# Mutating a minibinder against a 2'-5' RNA ligase

The target is a 2'-5' RNA ligase from Flavobacterium.

Target sequence: MPSQNRYFIALIPPQEICEQVTVFKKDIAINYNSRKALRVIPHITLKTPFHLDEKEHDLLMQWFHNLSFSINKFELGLNGFGCFNNSKAPVIYVQPEYSAQLLSVQQSIIKQFSQAFPNTQIQFHDNDYHPHMTIGYRDLTYPEFEKAWSVYKNKPYKVQFEVQGIYLLQHDSKQWNIIAQHLLQE

Starting binder sequence: GERRYAEFLLRFIEALAARDPSLAEDAAEARRVLRRFDEDPREAIRALEKILQRSLVKRFGAPPPSELWNEIDDRFYAGATDAQIREFAKRFD

All structures and binding effects described here are computed, not measured.

## Trial 1: E67I

E67I is predicted to diminish binding relative to the starting design, which remains the reference (the best design so far). The binder's Glu67, in helix 4, hydrogen-bonds to target His132 and Thr134 and rests against Val91 and Tyr137. Isoleucine cannot form those bonds, which may explain why the variant has no reliable modelled pose.

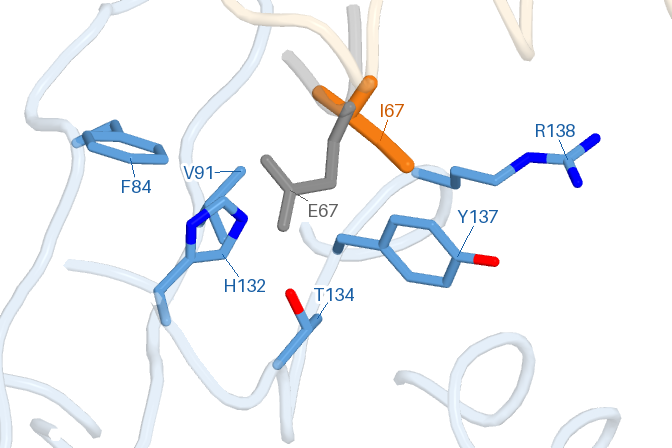
E67I near target Val91, His132, Thr134 and Tyr137, with the old side chain gray, the new one orange and target residues blue. Each close-up shows one of several predicted models, with close polar atoms joined by dashes; the text counts only contacts that most of the models share.

## Trial 2: P65N

P65N comes out ahead in the prediction and becomes the reference. The binder's loop proline lies against target Phe84, Asn86, Ala89 and Val91. Asparagine keeps the Phe84 contact and hydrogen-bonds to the Ala89 backbone, which plausibly outweighs the lost packing in this setting.

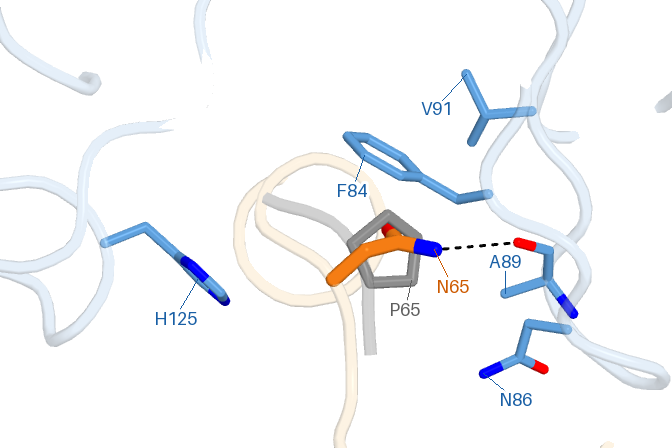
P65N beside target Phe84, Asn86, Ala89 and Val91.

## Trial 3: E71N/F92E

E71N/F92E is far inferior by the score and is dropped. In the reference, binder Glu71 touches target Arg138, and binder Phe92 touches target Lys88. The variant cannot be placed with confidence. Losing either a negative charge near arginine or an aromatic surface against lysine could be responsible.

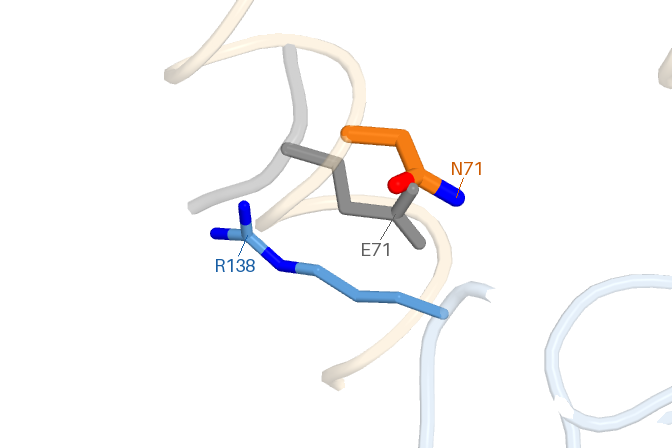
E71N near target Arg138, with the variant overlaid on the reference pose.

## Trial 4: R42S/S66H/E71S

R42S/S66H/E71S is predicted to diminish binding sharply, so the reference stands. Binder Arg42 normally hydrogen-bonds to the backbone of target Pro118, and binder Ser66 contacts target His125. Both change along with Glu71, and no dependable pose results. Position 71 is a suspect shared with the previous trial, though neither trial isolates it.

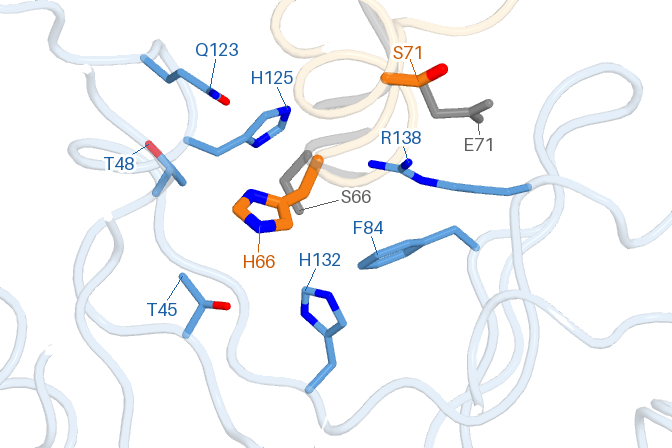
S66H and E71S overlaid on the reference pose, near target Phe84, His125, His132 and Arg138.

## Trial 5: E71K

On its own, E71K comes out far behind in the prediction and is discarded. It swaps a negative charge for a positive one beside target Arg138, and the binder's placement becomes uncertain. Repulsion is a reasonable inference, but the neutral replacements tried earlier suggest that simply losing glutamate may also be costly.

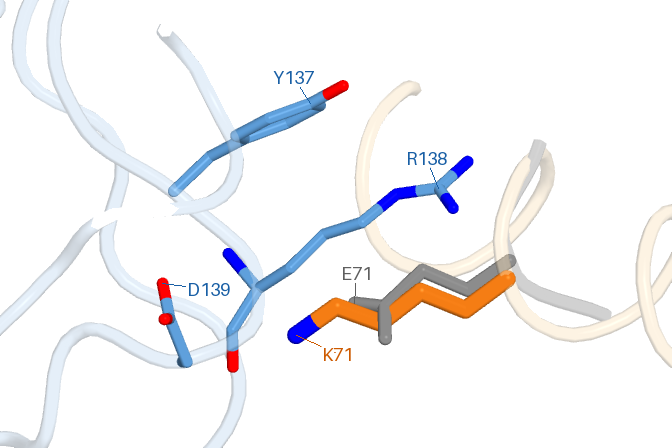
E71K overlaid on the reference pose, near target Tyr137, Arg138 and Asp139.

## Trial 6: E67D/Y77F/A78F

E67D/Y77F/A78F is inferior by the score and is not kept. Binder Asp67 preserves the hydrogen bonds to target His132 and Thr134. Binder Phe77 still touches target His51 but, lacking a hydroxyl, loses the hydrogen bond to it. Position 78 makes no consistent target contact either way. The missing bond, the shorter acid or the added bulk could each contribute.

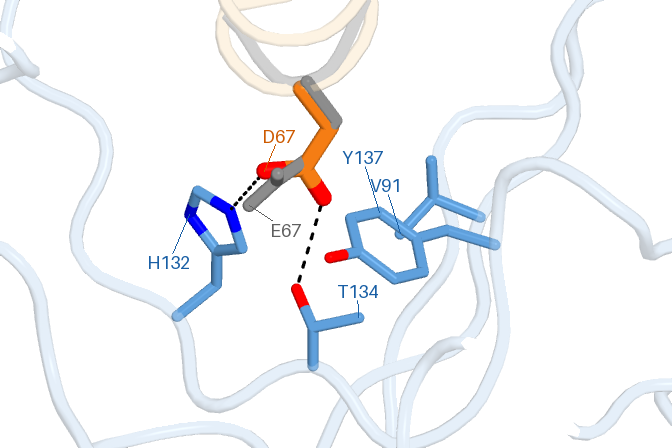
E67D among target Val91, His132, Thr134 and Tyr137.

## Trial 7: Y5F/N70E/Y77W

Y5F/N70E/Y77W comes out about level in the prediction, leaving the reference in place. Binder Phe5 loses tyrosine's contacts with target Gln121, and binder Glu70 loses asparagine's hydrogen bond to target Gln123. Binder Trp77 retains a bond to target His51 and also reaches Gln4. These changes may cancel, or each may matter little.

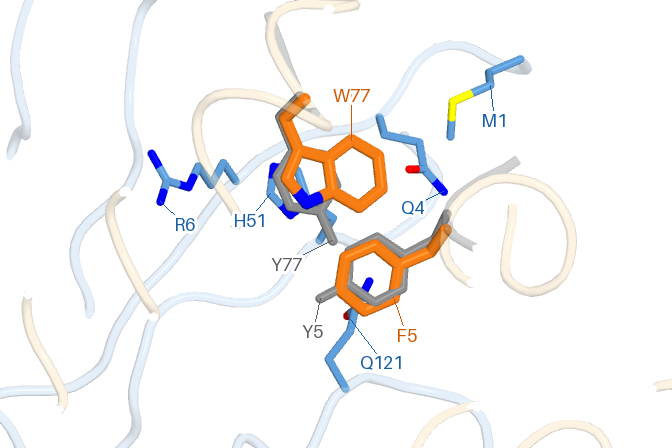
Y77W and Y5F near target Gln4, His51 and Gln121.

## Trial 8: F60T/N65V/S66P

F60T/N65V/S66P is predicted to diminish binding and is set aside. Binder Thr60 keeps contact with target Lys88 but not Asn86, while binder Val65 gives up the hydrogen bond to target Ala89. Binder Pro66 adds packing against target Phe84 and His132 but loses a backbone bond to His125. The combined result cannot tell us which mutation is costly.

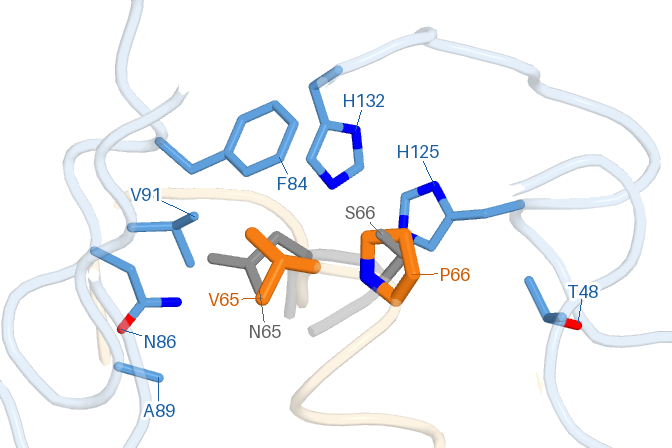
N65V and S66P near target Phe84, Ala89, His125 and His132.

## Trial 9: F60T

Alone, F60T is superior by the score and is carried forward. Where phenylalanine leans on target Asn86 and Lys88, threonine keeps the Lys88 contact and hydrogen-bonds to Asn86 and, through its backbone, to Ser87. A small polar residue seems to suit this polar target loop. The setback in trial 8 therefore probably involves its other mutations or their combination.

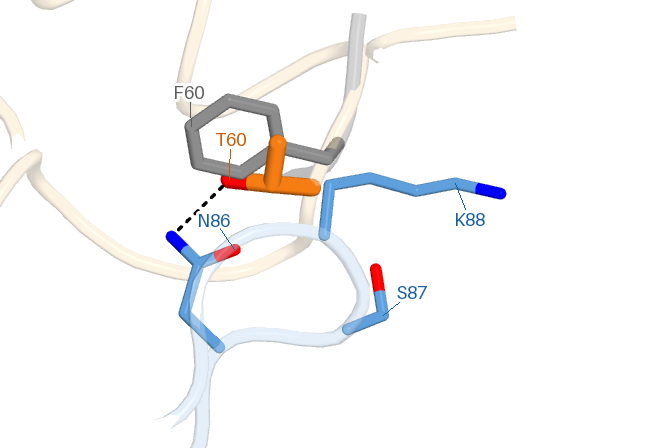
F60T beside target Asn86, Ser87 and Lys88.

## Trial 10: D73N

D73N leaves predicted binding essentially unchanged and is not adopted. Both side chains only graze target Gln123, so the charge here appears dispensable. New contacts from binder Gln53 and Trp69 to target Phe124 bring no evident net benefit.

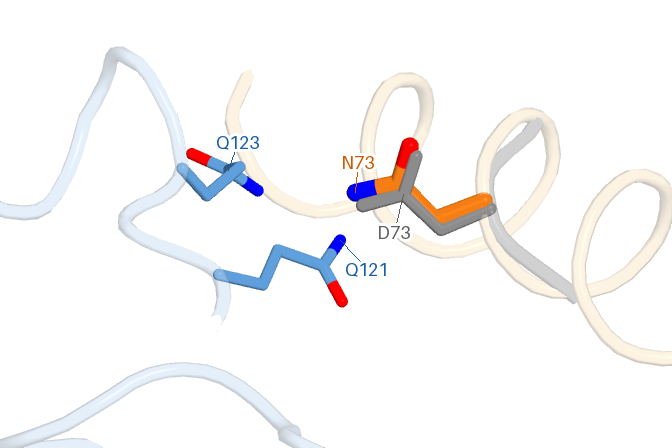
D73N near target Gln121 and Gln123.

## Trial 11: E2L/S66P

E2L/S66P is predicted to boost binding, and both mutations enter the reference. Binder Glu2 has no stable partner on the target, whereas leucine settles against target Asn119 and Gln121. Binder Ser66 touches only target His125, while proline's ring also meets Phe84 and His132.

Elsewhere, binder Glu49 and Gln53 engage target Phe124, although binder Thr60 loses its hydrogen bonds and binder Asp74 its salt bridge to target Arg6. Broader packing may outweigh those losses, but neither mutation can be credited alone.

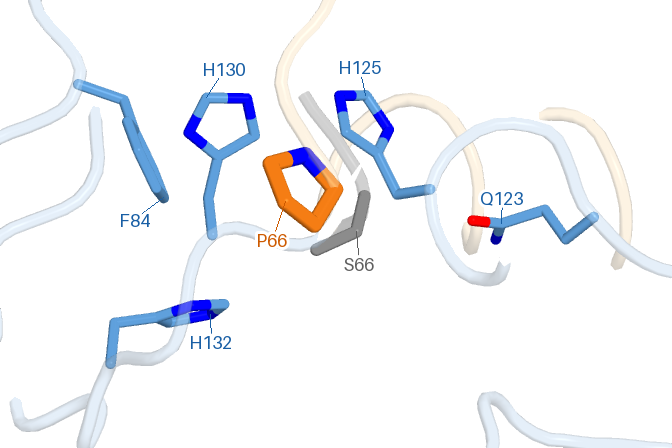
S66P beside target Phe84, His125 and His132.

## Trial 12: E49K/E67L/E71D

E49K/E67L/E71D comes out far behind in the prediction and is rejected. Binder Lys49 leaves target Phe124 for the Ile122 backbone. Binder Leu67 nestles among the target's Phe84, Val91, His132 and Tyr137 but forfeits glutamate's hydrogen bonds, and binder Leu2 loses its packing. Binder Asp71 keeps its charge and touches target Arg138. As with E67I, the lost bonds at 67 are a plausible cause, though here not an isolated one.

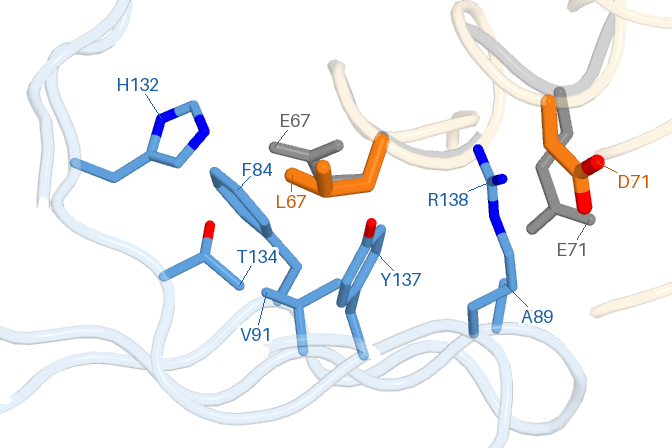
E67L and E71D near target Val91, His132, Thr134 and Arg138.

## Trial 13: L68E

By the score, L68E is inferior, so leucine stays. Binder Leu68 rests on target Ala89. Glutamate keeps that contact and adds a hydrogen bond to target Asn86, while binder Phe92 loses touch with target Lys88. The new bond may not repay the cost of stripping water from a charged group.

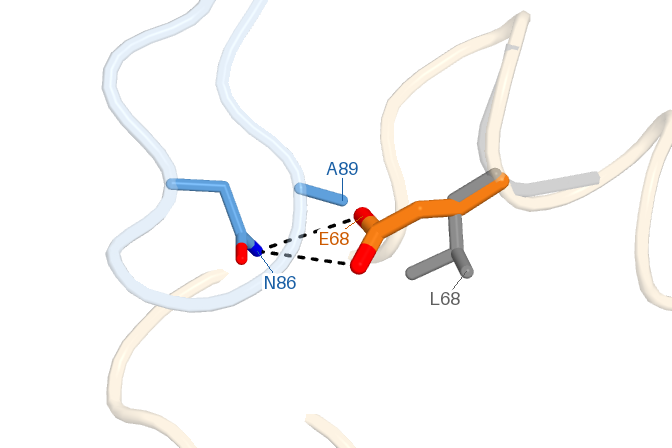
L68E beside target Asn86 and Ala89.

## Trial 14: E43A/E49Q/E67D

E43A/E49Q/E67D roughly ties by the score, and the reference is retained. Position 43 has no lasting target contact with either residue. Binder Gln49 stays against target Phe124 but shifts its hydrogen bond to the Ile122 backbone. Binder Asp67 trades the bonds to target His132 and Thr134 for a salt bridge with Arg138. That bridge, and new bonds from binder Arg46 to the backbones of target Phe124 and Asn127, may compensate.

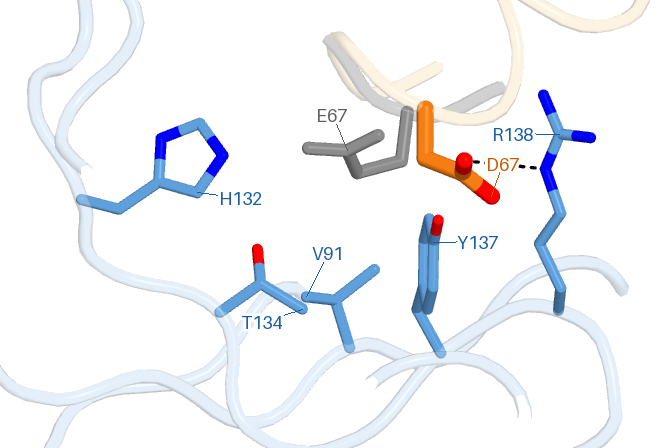
E67D near target His132, Thr134, Tyr137 and Arg138.

## Trial 15: P64A/N65P/D74E

P64A/N65P/D74E comes out ahead in the prediction and becomes the reference. Binder Ala64, like the proline before it, only brushes target Asn86 and His125. Restoring binder Pro65 exchanges the bond to target Ala89 for wider packing, and binder Glu74 maintains the salt bridge to target Arg138. Binder Thr60 and the Ala62 backbone gain hydrogen bonds to target Asn86.

Since asparagine outranks proline at 65 in trial 2, either the preference depends on neighbouring residues or the accompanying mutations supply the gain.

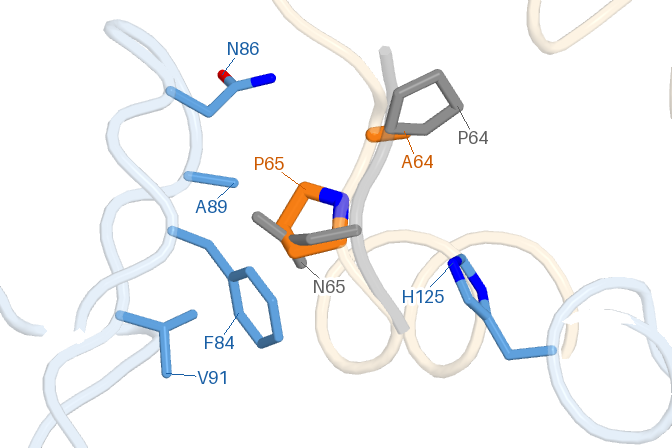
N65P and P64A near target Phe84, Asn86, Ala89, Val91 and His125.

## The final design

The best design overall comes from trial 15. It differs from the start by E2L/F60T/P64A/S66P/D74E and is far superior to it by the score.

Final binder sequence: GLRRYAEFLLRFIEALAARDPSLAEDAAEARRVLRRFDEDPREAIRALEKILQRSLVKRTGAPAPPELWNEIDERFYAGATDAQIREFAKRFD

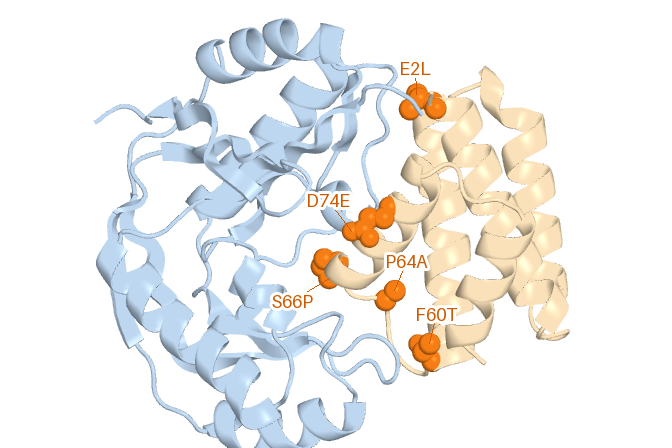
The final complex, with the target pale blue, the binder pale orange and side chains that differ from the start as orange spheres.

## What this target wants from a binder

The predictions favor acidic side chains along binder helix 4: Glu67 to hydrogen-bond with target His132 and Thr134, and Glu71 and Glu74 to face target Arg138. They also favor a small polar residue, threonine, at binder position 60 beside target Asn86.

Packing surrounds these polar contacts. Binder Pro65 and Pro66 cover target Phe84, binder Leu68 meets target Ala89, and binder Leu2 reaches target Asn119 and Gln121, although support for the prolines and Leu2 comes only from combined mutations. An aromatic residue able to hydrogen-bond appears suitable at binder position 77, against target His51. Binder Arg42 and Glu49 bond to the target backbone, but neither is tested alone.

The predictions argue against hydrophobic replacements for binder Glu67, an acid in place of Leu68 and, most strongly among single mutations, a positive charge at position 71.